The target is dihydrofolate reductase from Chitinophagaceae.

Target sequence: MNQDAAHLFPFRISAIVAATRGNVIGKDNVMPWHLPADLKYFKQTTWGKPLIMGRKTFESMGGKALPGRPHIVITRQMQWSAPDVEVVHNLSDAFRAAAKYQTSEVFVTGGADIFQQAWAYLQRIYLTRIHADIEGNRYFPHIDPHEWQLIREQYHEADEKNPYAMSFQVWERKR

Starting minibinder sequence: MRRRRRSESEEERIDEIIEEIMGILFNKYQKLKSKLGDDDDEEVRKIEAVYRRYLGAAYLYLS

The predicted pose of the binder on its target:
Amino acid sequence: MNQDAAHLFPFRISAIVAATRGNVIGKDNVMPWHLPADLKYFKQTTWGKPLIMGRKTFESMGGKALPGRPHIVITRQMQWSAPDVEVVHNLSDAFRAAAKYQTSEVFVTGGADIFQQAWAYLQRIYLTRIHADIEGNRYFPHIDPHEWQLIREQYHEADEKNPYAMSFQVWERKR
Amino acid sequence: MRRRRRSESEEERIDEIIEEIMGILFNKYQKLKSKLGDDDDEEVRKIEAVYRRYLGAAYLYLS
Repeated sequence: MNQDAAHLFPFRISAIVAATRGNVIGKDNVMPWHLPADLKYFKQTTWGKPLIMGRKTFESMGGKALPGRPHIVITRQMQWSAPDVEVVHNLSDAFRAAAKYQTSEVFVTGGADIFQQAWAYLQRIYLTRIHADIEGNRYFPHIDPHEWQLIREQYHEADEKNPYAMSFQVWERKR
Repeated sequence: MRRRRRSESEEERIDEIIEEIMGILFNKYQKLKSKLGDDDDEEVRKIEAVYRRYLGAAYLYLS
């Protein structure tokens, strides 16, 4: 069922997210950690590809479009706009807007509600697993190993600038 | 051959400075939150808004 939905578009639909051991992705509209290595990984992984996100996530990332990545922002606010952002009002319109870029891959970048809505369409998850227990109130869904296969993993040790160790994982939907 | 306004080495140094500043701001914000807890206080909300603005700007440059 979910695999059939993922084949409706001419590009891979992927999520990219950093989540703690307990799947925390945010607290009060911010990421409750400072991990420059993850920011660099995010930039390198998404460069040149469209990003799809909810309005609150867009604003938590500084409220401006990031360089080198087209931004498609989903909001229920019919009058909301921002410079260099394509505004849509549901997930289906976000995927249609992404098609104009003739891209091989599109990244869903959050928040929790958008990840939940997109779940059936996701073919890959680029997960930065933060090896820490950090309190939060926004979560990424459970990745069921019967549905998803870990195809790549790179460990990054904690260091002077990155207080927690993390693993850069790529999960691919089975079948 | 003339390169961009700044070399890649200079851009990496700027990124490192921004990373350091962002780390300092994040740490001060976390200490403030931990000291005052999650209770809403007008003074805390003002300080959080300032930190959030600067963290957002740093995030823009780093990601």

Every structure and binding outcome here is computed from a modeled complex, and none is measured.

## Mutant 1

Problem: Binder Ser63 rests against target Leu39 and Phe42 and forms a backbone hydrogen bond with Arg69. What does S63L do?

Solution: Predicted affinity is much higher, and this becomes the parent sequence. Leu63 keeps those contacts and reaches target Leu66, probably filling a hydrophobic patch better than serine. Binder Tyr61 gains a backbone hydrogen bond with target Lys43, while binder Glu19 loses its salt bridge to Lys161.

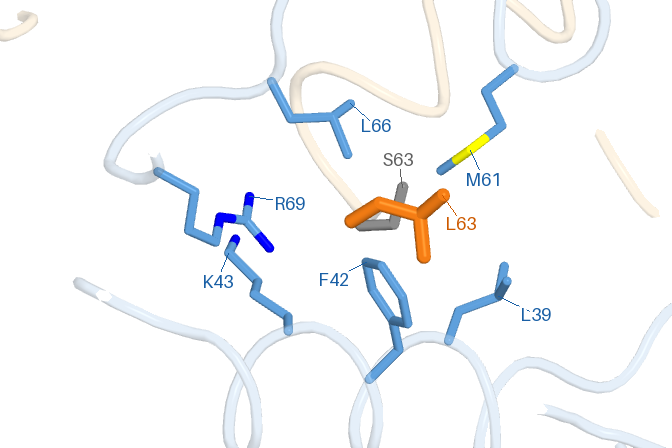
S63L, with the old side chain gray, the new one orange, and target residues including Leu39, Phe42 and Leu66 blue. In every panel, a dashed line is a polar contact in that particular model; the text counts only contacts that most of the models share.

## Mutant 2

Problem: Binder Glu19 has a backbone hydrogen bond with target His34, touches Pro36 and pairs with Lys40. Binder Lys46 has no lasting contact. How does E19V/K46R fare?

Solution: It underperforms in silico. Val19 retains only Pro36, and Arg46 stays unengaged, so the lost polar bonds are the likelier cause.

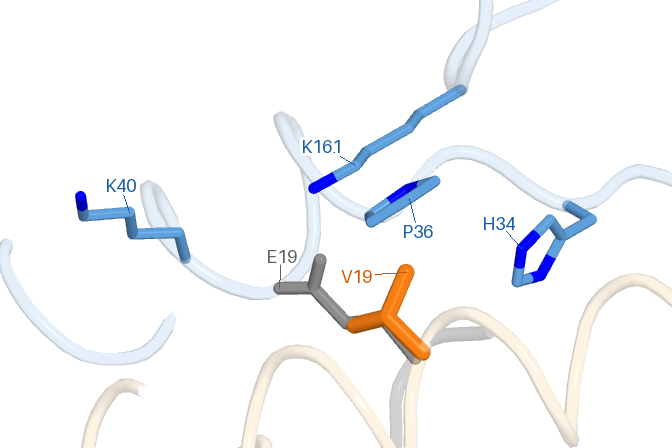
E19V beside target His34, Pro36 and Lys40.

## Mutant 3

Problem: Binder Glu20 has no regular partner on the target. Does E20D matter?

Solution: It is predicted to be harmless, with no clear benefit, and the parent sequence stays. Asp20 forms a salt bridge with target Lys161, but exposed charge pairs often add little.

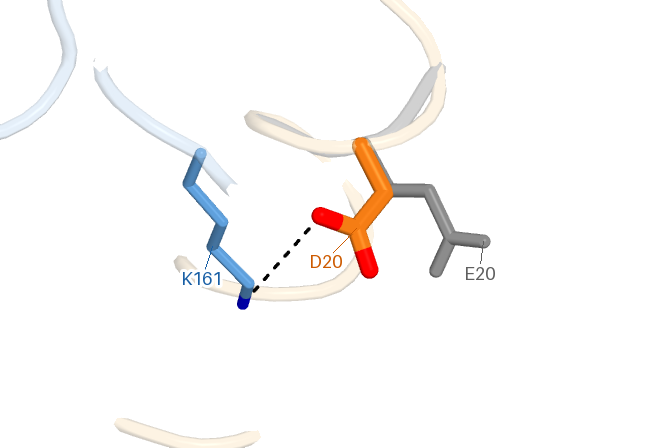
E20D near target Lys161.

## Mutant 4

Problem: Binder Tyr59, on the second helix, lies against target Leu39 and Met61. What follows from Y59D?

Solution: The predicted loss is large, and the model cannot place the binder reliably. A short, charged side chain probably suits this nonpolar surface poorly.

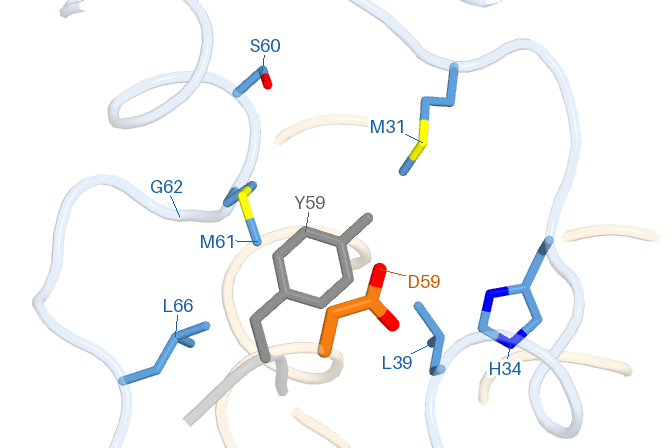
Y59D among target Leu39, Met61 and Leu66.

## Mutant 5

Problem: Binder Met22 touches target His34 and Leu39, binder Phe26 covers Pro32, Trp33 and His34, and binder Tyr61 has its backbone bond with Lys43. How does M22H/F26H/Y61F compare?

Solution: It is far less likely to bind, by the model. His22 leaves Leu39 and hydrogen-bonds to His34, which loses its bond with binder Glu19. His26 and Phe61 preserve the old contacts. The polar histidines may seal this surface less well, though no substitution is tested alone.

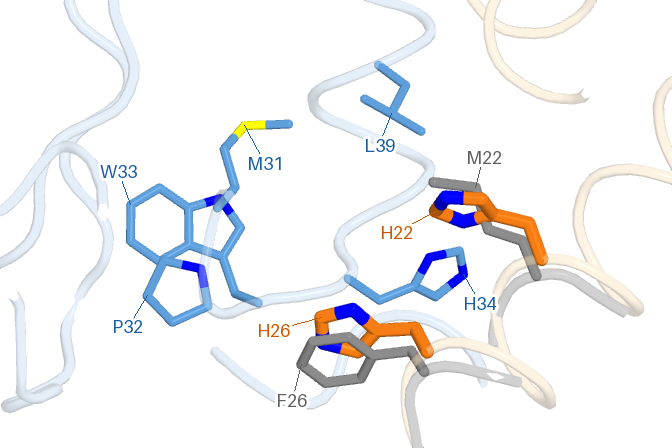
F26H and M22H against target Pro32, Trp33 and His34.

## Mutant 6

Problem: Binder Leu63 nestles among target Leu39, Phe42 and Leu66 and bonds to Arg69. What is the effect of L63F?

Solution: Predicted affinity is lower. Phe63 keeps these partners and adds target Met31 and Met61, while binder Tyr59 reaches Met31 and binder Glu19 pairs with Lys161. These gains leave the decline unexplained, though the rigid ring may fit less comfortably.

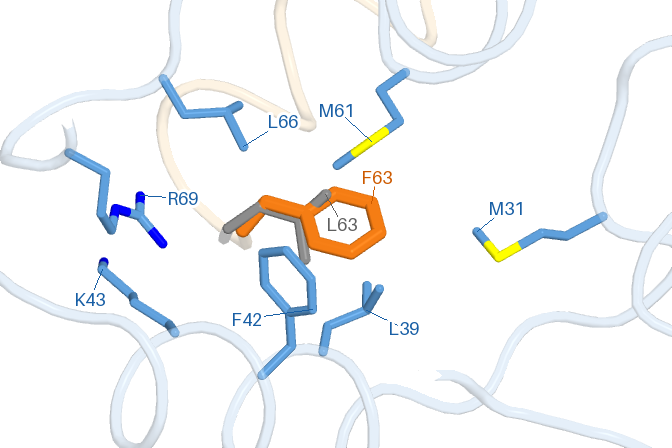
L63F amid target Met31, Leu39, Phe42 and Met61.

## Mutant 7

Problem: Binder Glu19 engages target His34, Pro36 and Lys40, and binder Met22 meets His34 and Leu39. What happens with E19A/M22Y?

Solution: The mutant underperforms badly in silico. Ala19 keeps His34 and Pro36 but cannot pair with Lys40, and Tyr22 touches only His34. Binder Lys33 also loses its salt bridge to target Asp28. Lost charge pairing and tyrosine's bulk could both contribute.

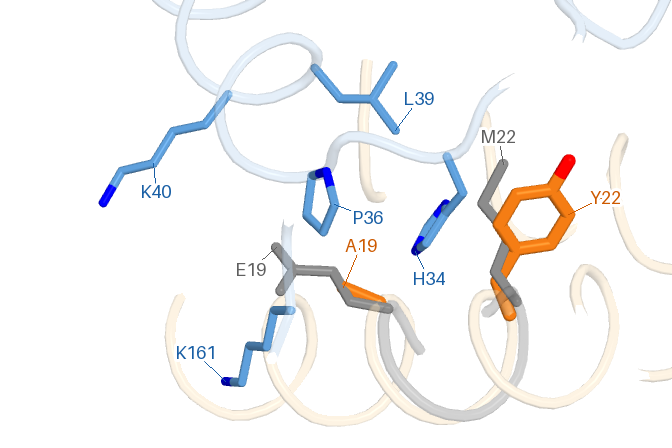
E19A and M22Y near target His34, Pro36 and Lys40.

## Mutant 8

Problem: Binder Gly23 grazes target His34, a turn away from binder Glu19 and its bonds to His34 and Lys40. Binder Tyr61 bonds to target Lys43. How does E19Y/G23Y/Y61W perform?

Solution: A large loss is predicted. Tyr19 trades its polar bonds for contact with Leu39, keeping Pro36, and Tyr23 leans on His34. Trp61 disengages, and binder Leu62 leaves Leu39. The added bulk may shift the helices.

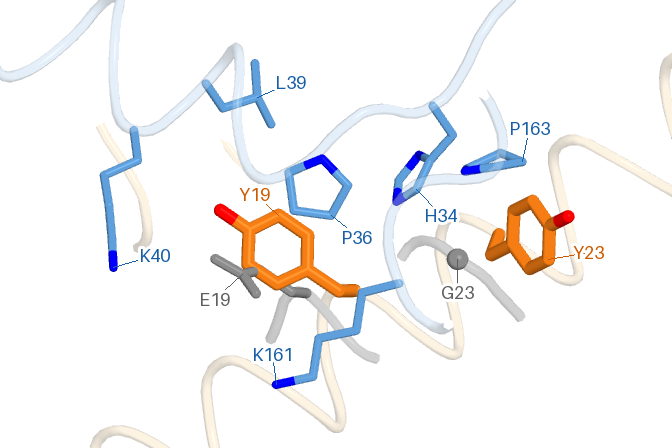
E19Y and G23Y beside target His34, Pro36 and Leu39.

## Mutant 9

Problem: Binder Phe26 spans target Pro32, Trp33 and His34, and binder Glu19 reaches Lys40. What does E19D/F26L change?

Solution: Predicted affinity falls sharply. Asp19 still meets His34 and Pro36 but misses Lys40, Leu26 loses Pro32, and the Tyr61 bond to target Lys43 disappears. Binder Glu16 and Gln30 gain bonds to target Lys161 and Pro32, respectively, while binder Glu48 nears the similarly charged target Asp28. Both replacements may lack the necessary reach.

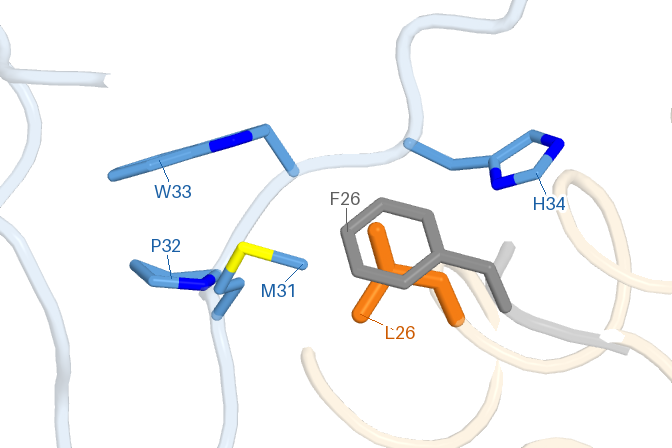
F26L against target Pro32, Trp33 and His34.

## Mutant 10

Problem: Binder Glu16 brushes target Lys161, binder Met22 contacts His34 and Leu39, and binder Arg52 hydrogen-bonds to the Asn29 backbone. How does E16D/M22K/R52Y fare?

Solution: By the model, binding is much less likely, and no dependable arrangement emerges. Burying a charge at position 22 is a plausible cause, but the substitutions cannot be separated.

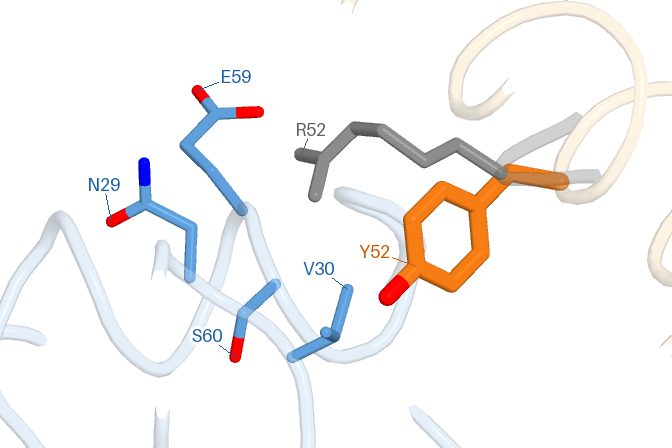
R52Y, overlaid on the parent's pose, near target Asn29 and Val30.

## Mutant 11

Problem: Binder Glu16 skims target Lys161, while binder Glu19 engages His34, Pro36 and Lys40. What comes of E16Y/E19H?

Solution: The pair is predicted to be harmful. Tyr16 remains peripheral, and binder Arg52 settles against target Asn29. His19 touches Pro36 and Leu39 but loses the polar bonds. Every replacement of Glu19 gives up Lys40, suggesting that this salt bridge matters, although each comes with other substitutions.

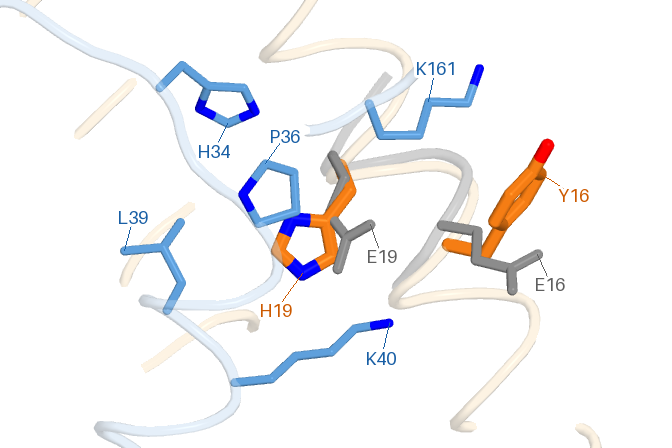
E19H and E16Y near target Pro36, Lys40 and Lys161.

## Mutant 12

Problem: Binder Met22 touches target His34 and Leu39, binder Gln30 has no persistent contact, and binder Arg52 bonds to the Asn29 backbone. What does M22L/Q30M/R52I do?

Solution: It outperforms in silico and becomes the parent sequence. Leu22 keeps only His34, so the Leu39 contact appears dispensable. Met30 grazes target Pro32, Ile52 meets Val30, and binder Glu48 now touches and hydrogen-bonds to Asn29. A better fit to this target loop may help, but no single substitution can take the credit.

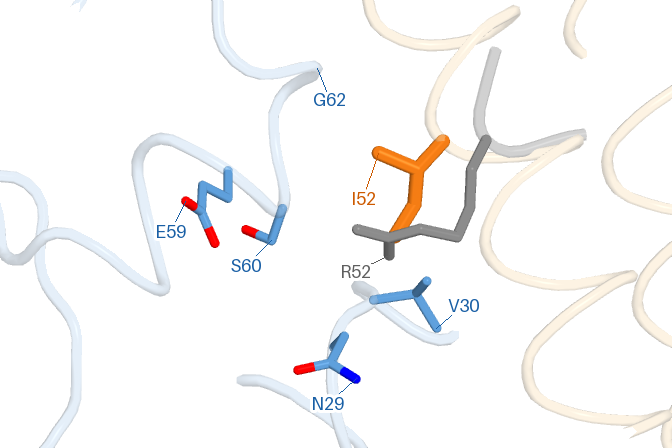
R52I beside target Asn29, Val30 and Ser60.

## Mutant 13

Problem: Binder Gly56 lightly contacts target Met61 and Gly62, and binder Leu63 engages Leu39, Phe42, Leu66 and Arg69. How does G56V/L63P compare?

Solution: It is predicted to be very harmful, leaving the binder's placement uncertain. Valine may crowd a close approach, while proline restricts the backbone and lacks leucine's reach. Either could be responsible.

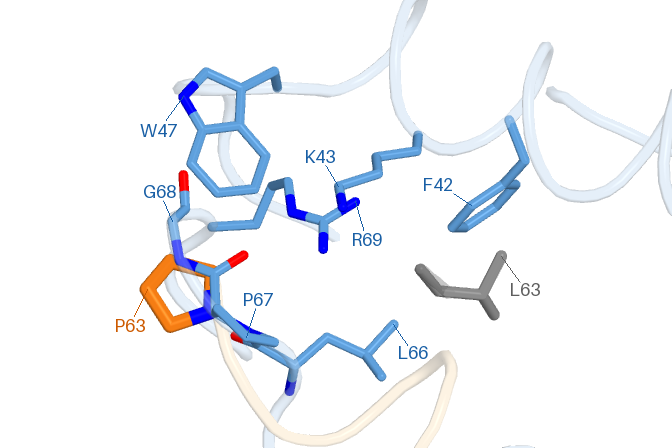
L63P, overlaid on the parent's pose, near target Phe42, Leu66 and Arg69.

## Mutant 14

Problem: Binder Lys46 has no stable contact, and binder Leu55 only skirts target Ser60 and Met61. What is the effect of K46R/L55K?

Solution: The result is a predicted gain, and both substitutions enter the parent sequence. Lys55 hydrogen-bonds to the Ser60 backbone, and binder Glu19 regains target Lys161. Arg46 remains unengaged, so Lys55 is the likelier contributor, its amine suiting a backbone carbonyl.

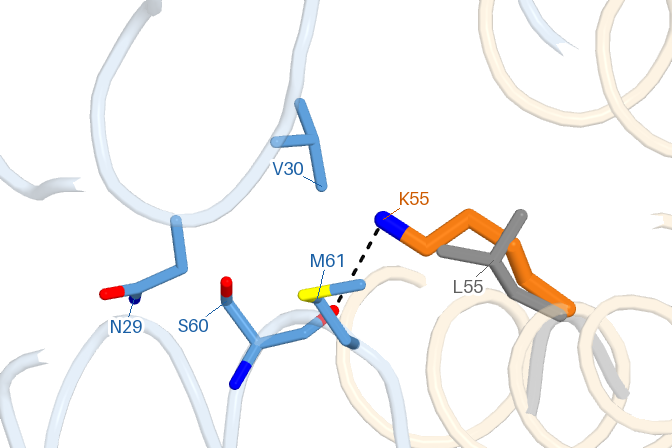
L55K beside target Ser60 and Met61.

## Mutant 15

Problem: Binder Glu48 touches and hydrogen-bonds to target Asn29, close to the negative charge of Asp28. What does E48K do?

Solution: Predicted affinity drops. Lys48 loses Asn29 and only brushes Asp28 and Val30. Binder Tyr51 and Ile52 also part from target Val30 and Ser60, respectively. The Asn29 bond and neighboring packing apparently outweigh the repulsion.

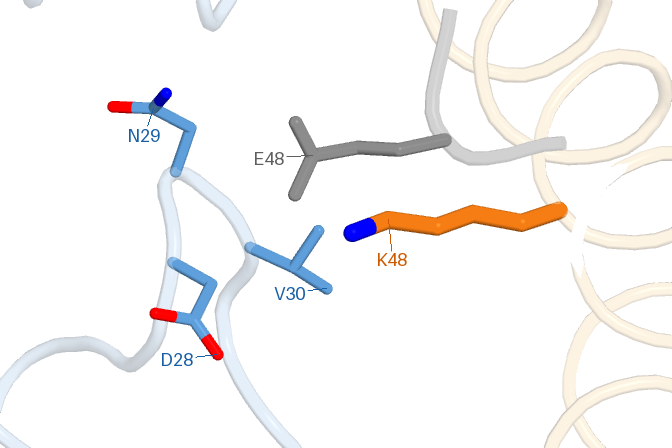
E48K near target Asp28, Asn29 and Val30.

## Mutant 16

Problem: Binder Lys55 bonds to the target Ser60 backbone, and binder Tyr59 rests on Leu39 and Met61. How does K55L/Y59E perform?

Solution: It underperforms by a wide margin in silico. Leu55 disengages, Glu59 keeps only Leu39, and binder Glu48 leaves target Asn29. As with Y59D, an acid probably suits this hydrophobic patch poorly, though losing Lys55 may contribute.

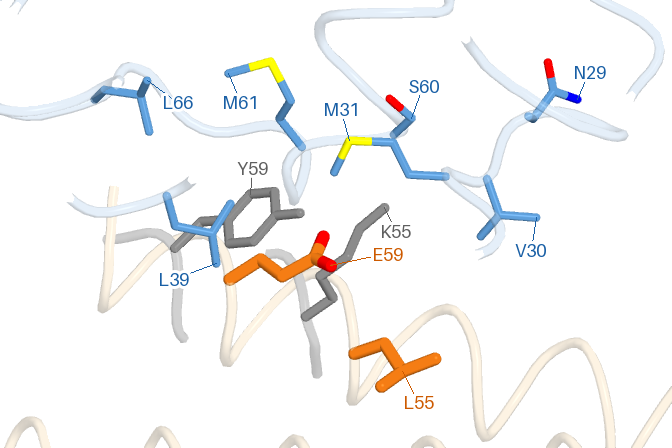
Y59E and K55L near target Leu39, Ser60 and Met61.

## What the predictions favor

Mutant 14 is the best design overall, carrying M22L/Q30M/K46R/R52I/L55K/S63L. Its interface is modeled with confidence, and its predicted affinity is far higher than that of the starting design.

Final sequence: MRRRRRSESEEERIDEIIEEILGILFNKYMKLKSKLGDDDDEEVRRIEAVYIRYKGAAYLYLL

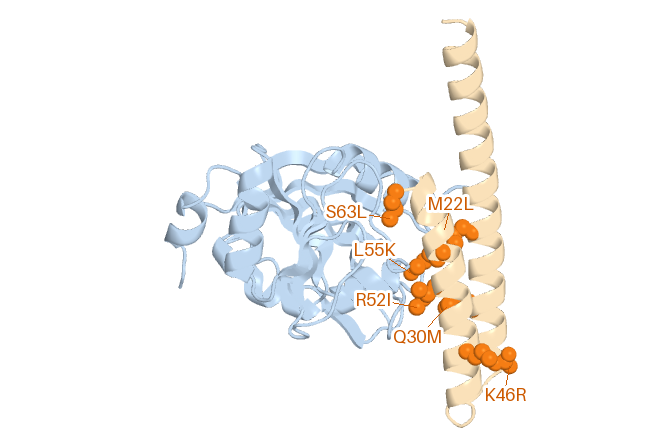
The final complex, with the target pale blue, the binder pale orange and the substituted side chains as orange spheres.

The predictions favor hydrophobic side chains over target Leu39, Phe42, Met61 and Leu66. Substitutions tested alone support leucine at binder position 63 over serine or phenylalanine, and tyrosine at 59 over aspartate. Evidence from combined substitutions favors binder Phe26 and Leu22 along target Pro32 to His34, and binder Ile52 against Val30.

Around this core, the model prefers polar side chains that reach specific partners: binder Glu19 for target Lys40, Glu48 for Asn29, and Lys55 for the Ser60 backbone.

It disfavors acids at binder position 59 and lysine at 48. Less certainly, it disfavors polar or aromatic residues at 22, added bulk at 23 or 56, and proline at 63. Extra contacts alone do not ensure a predicted gain.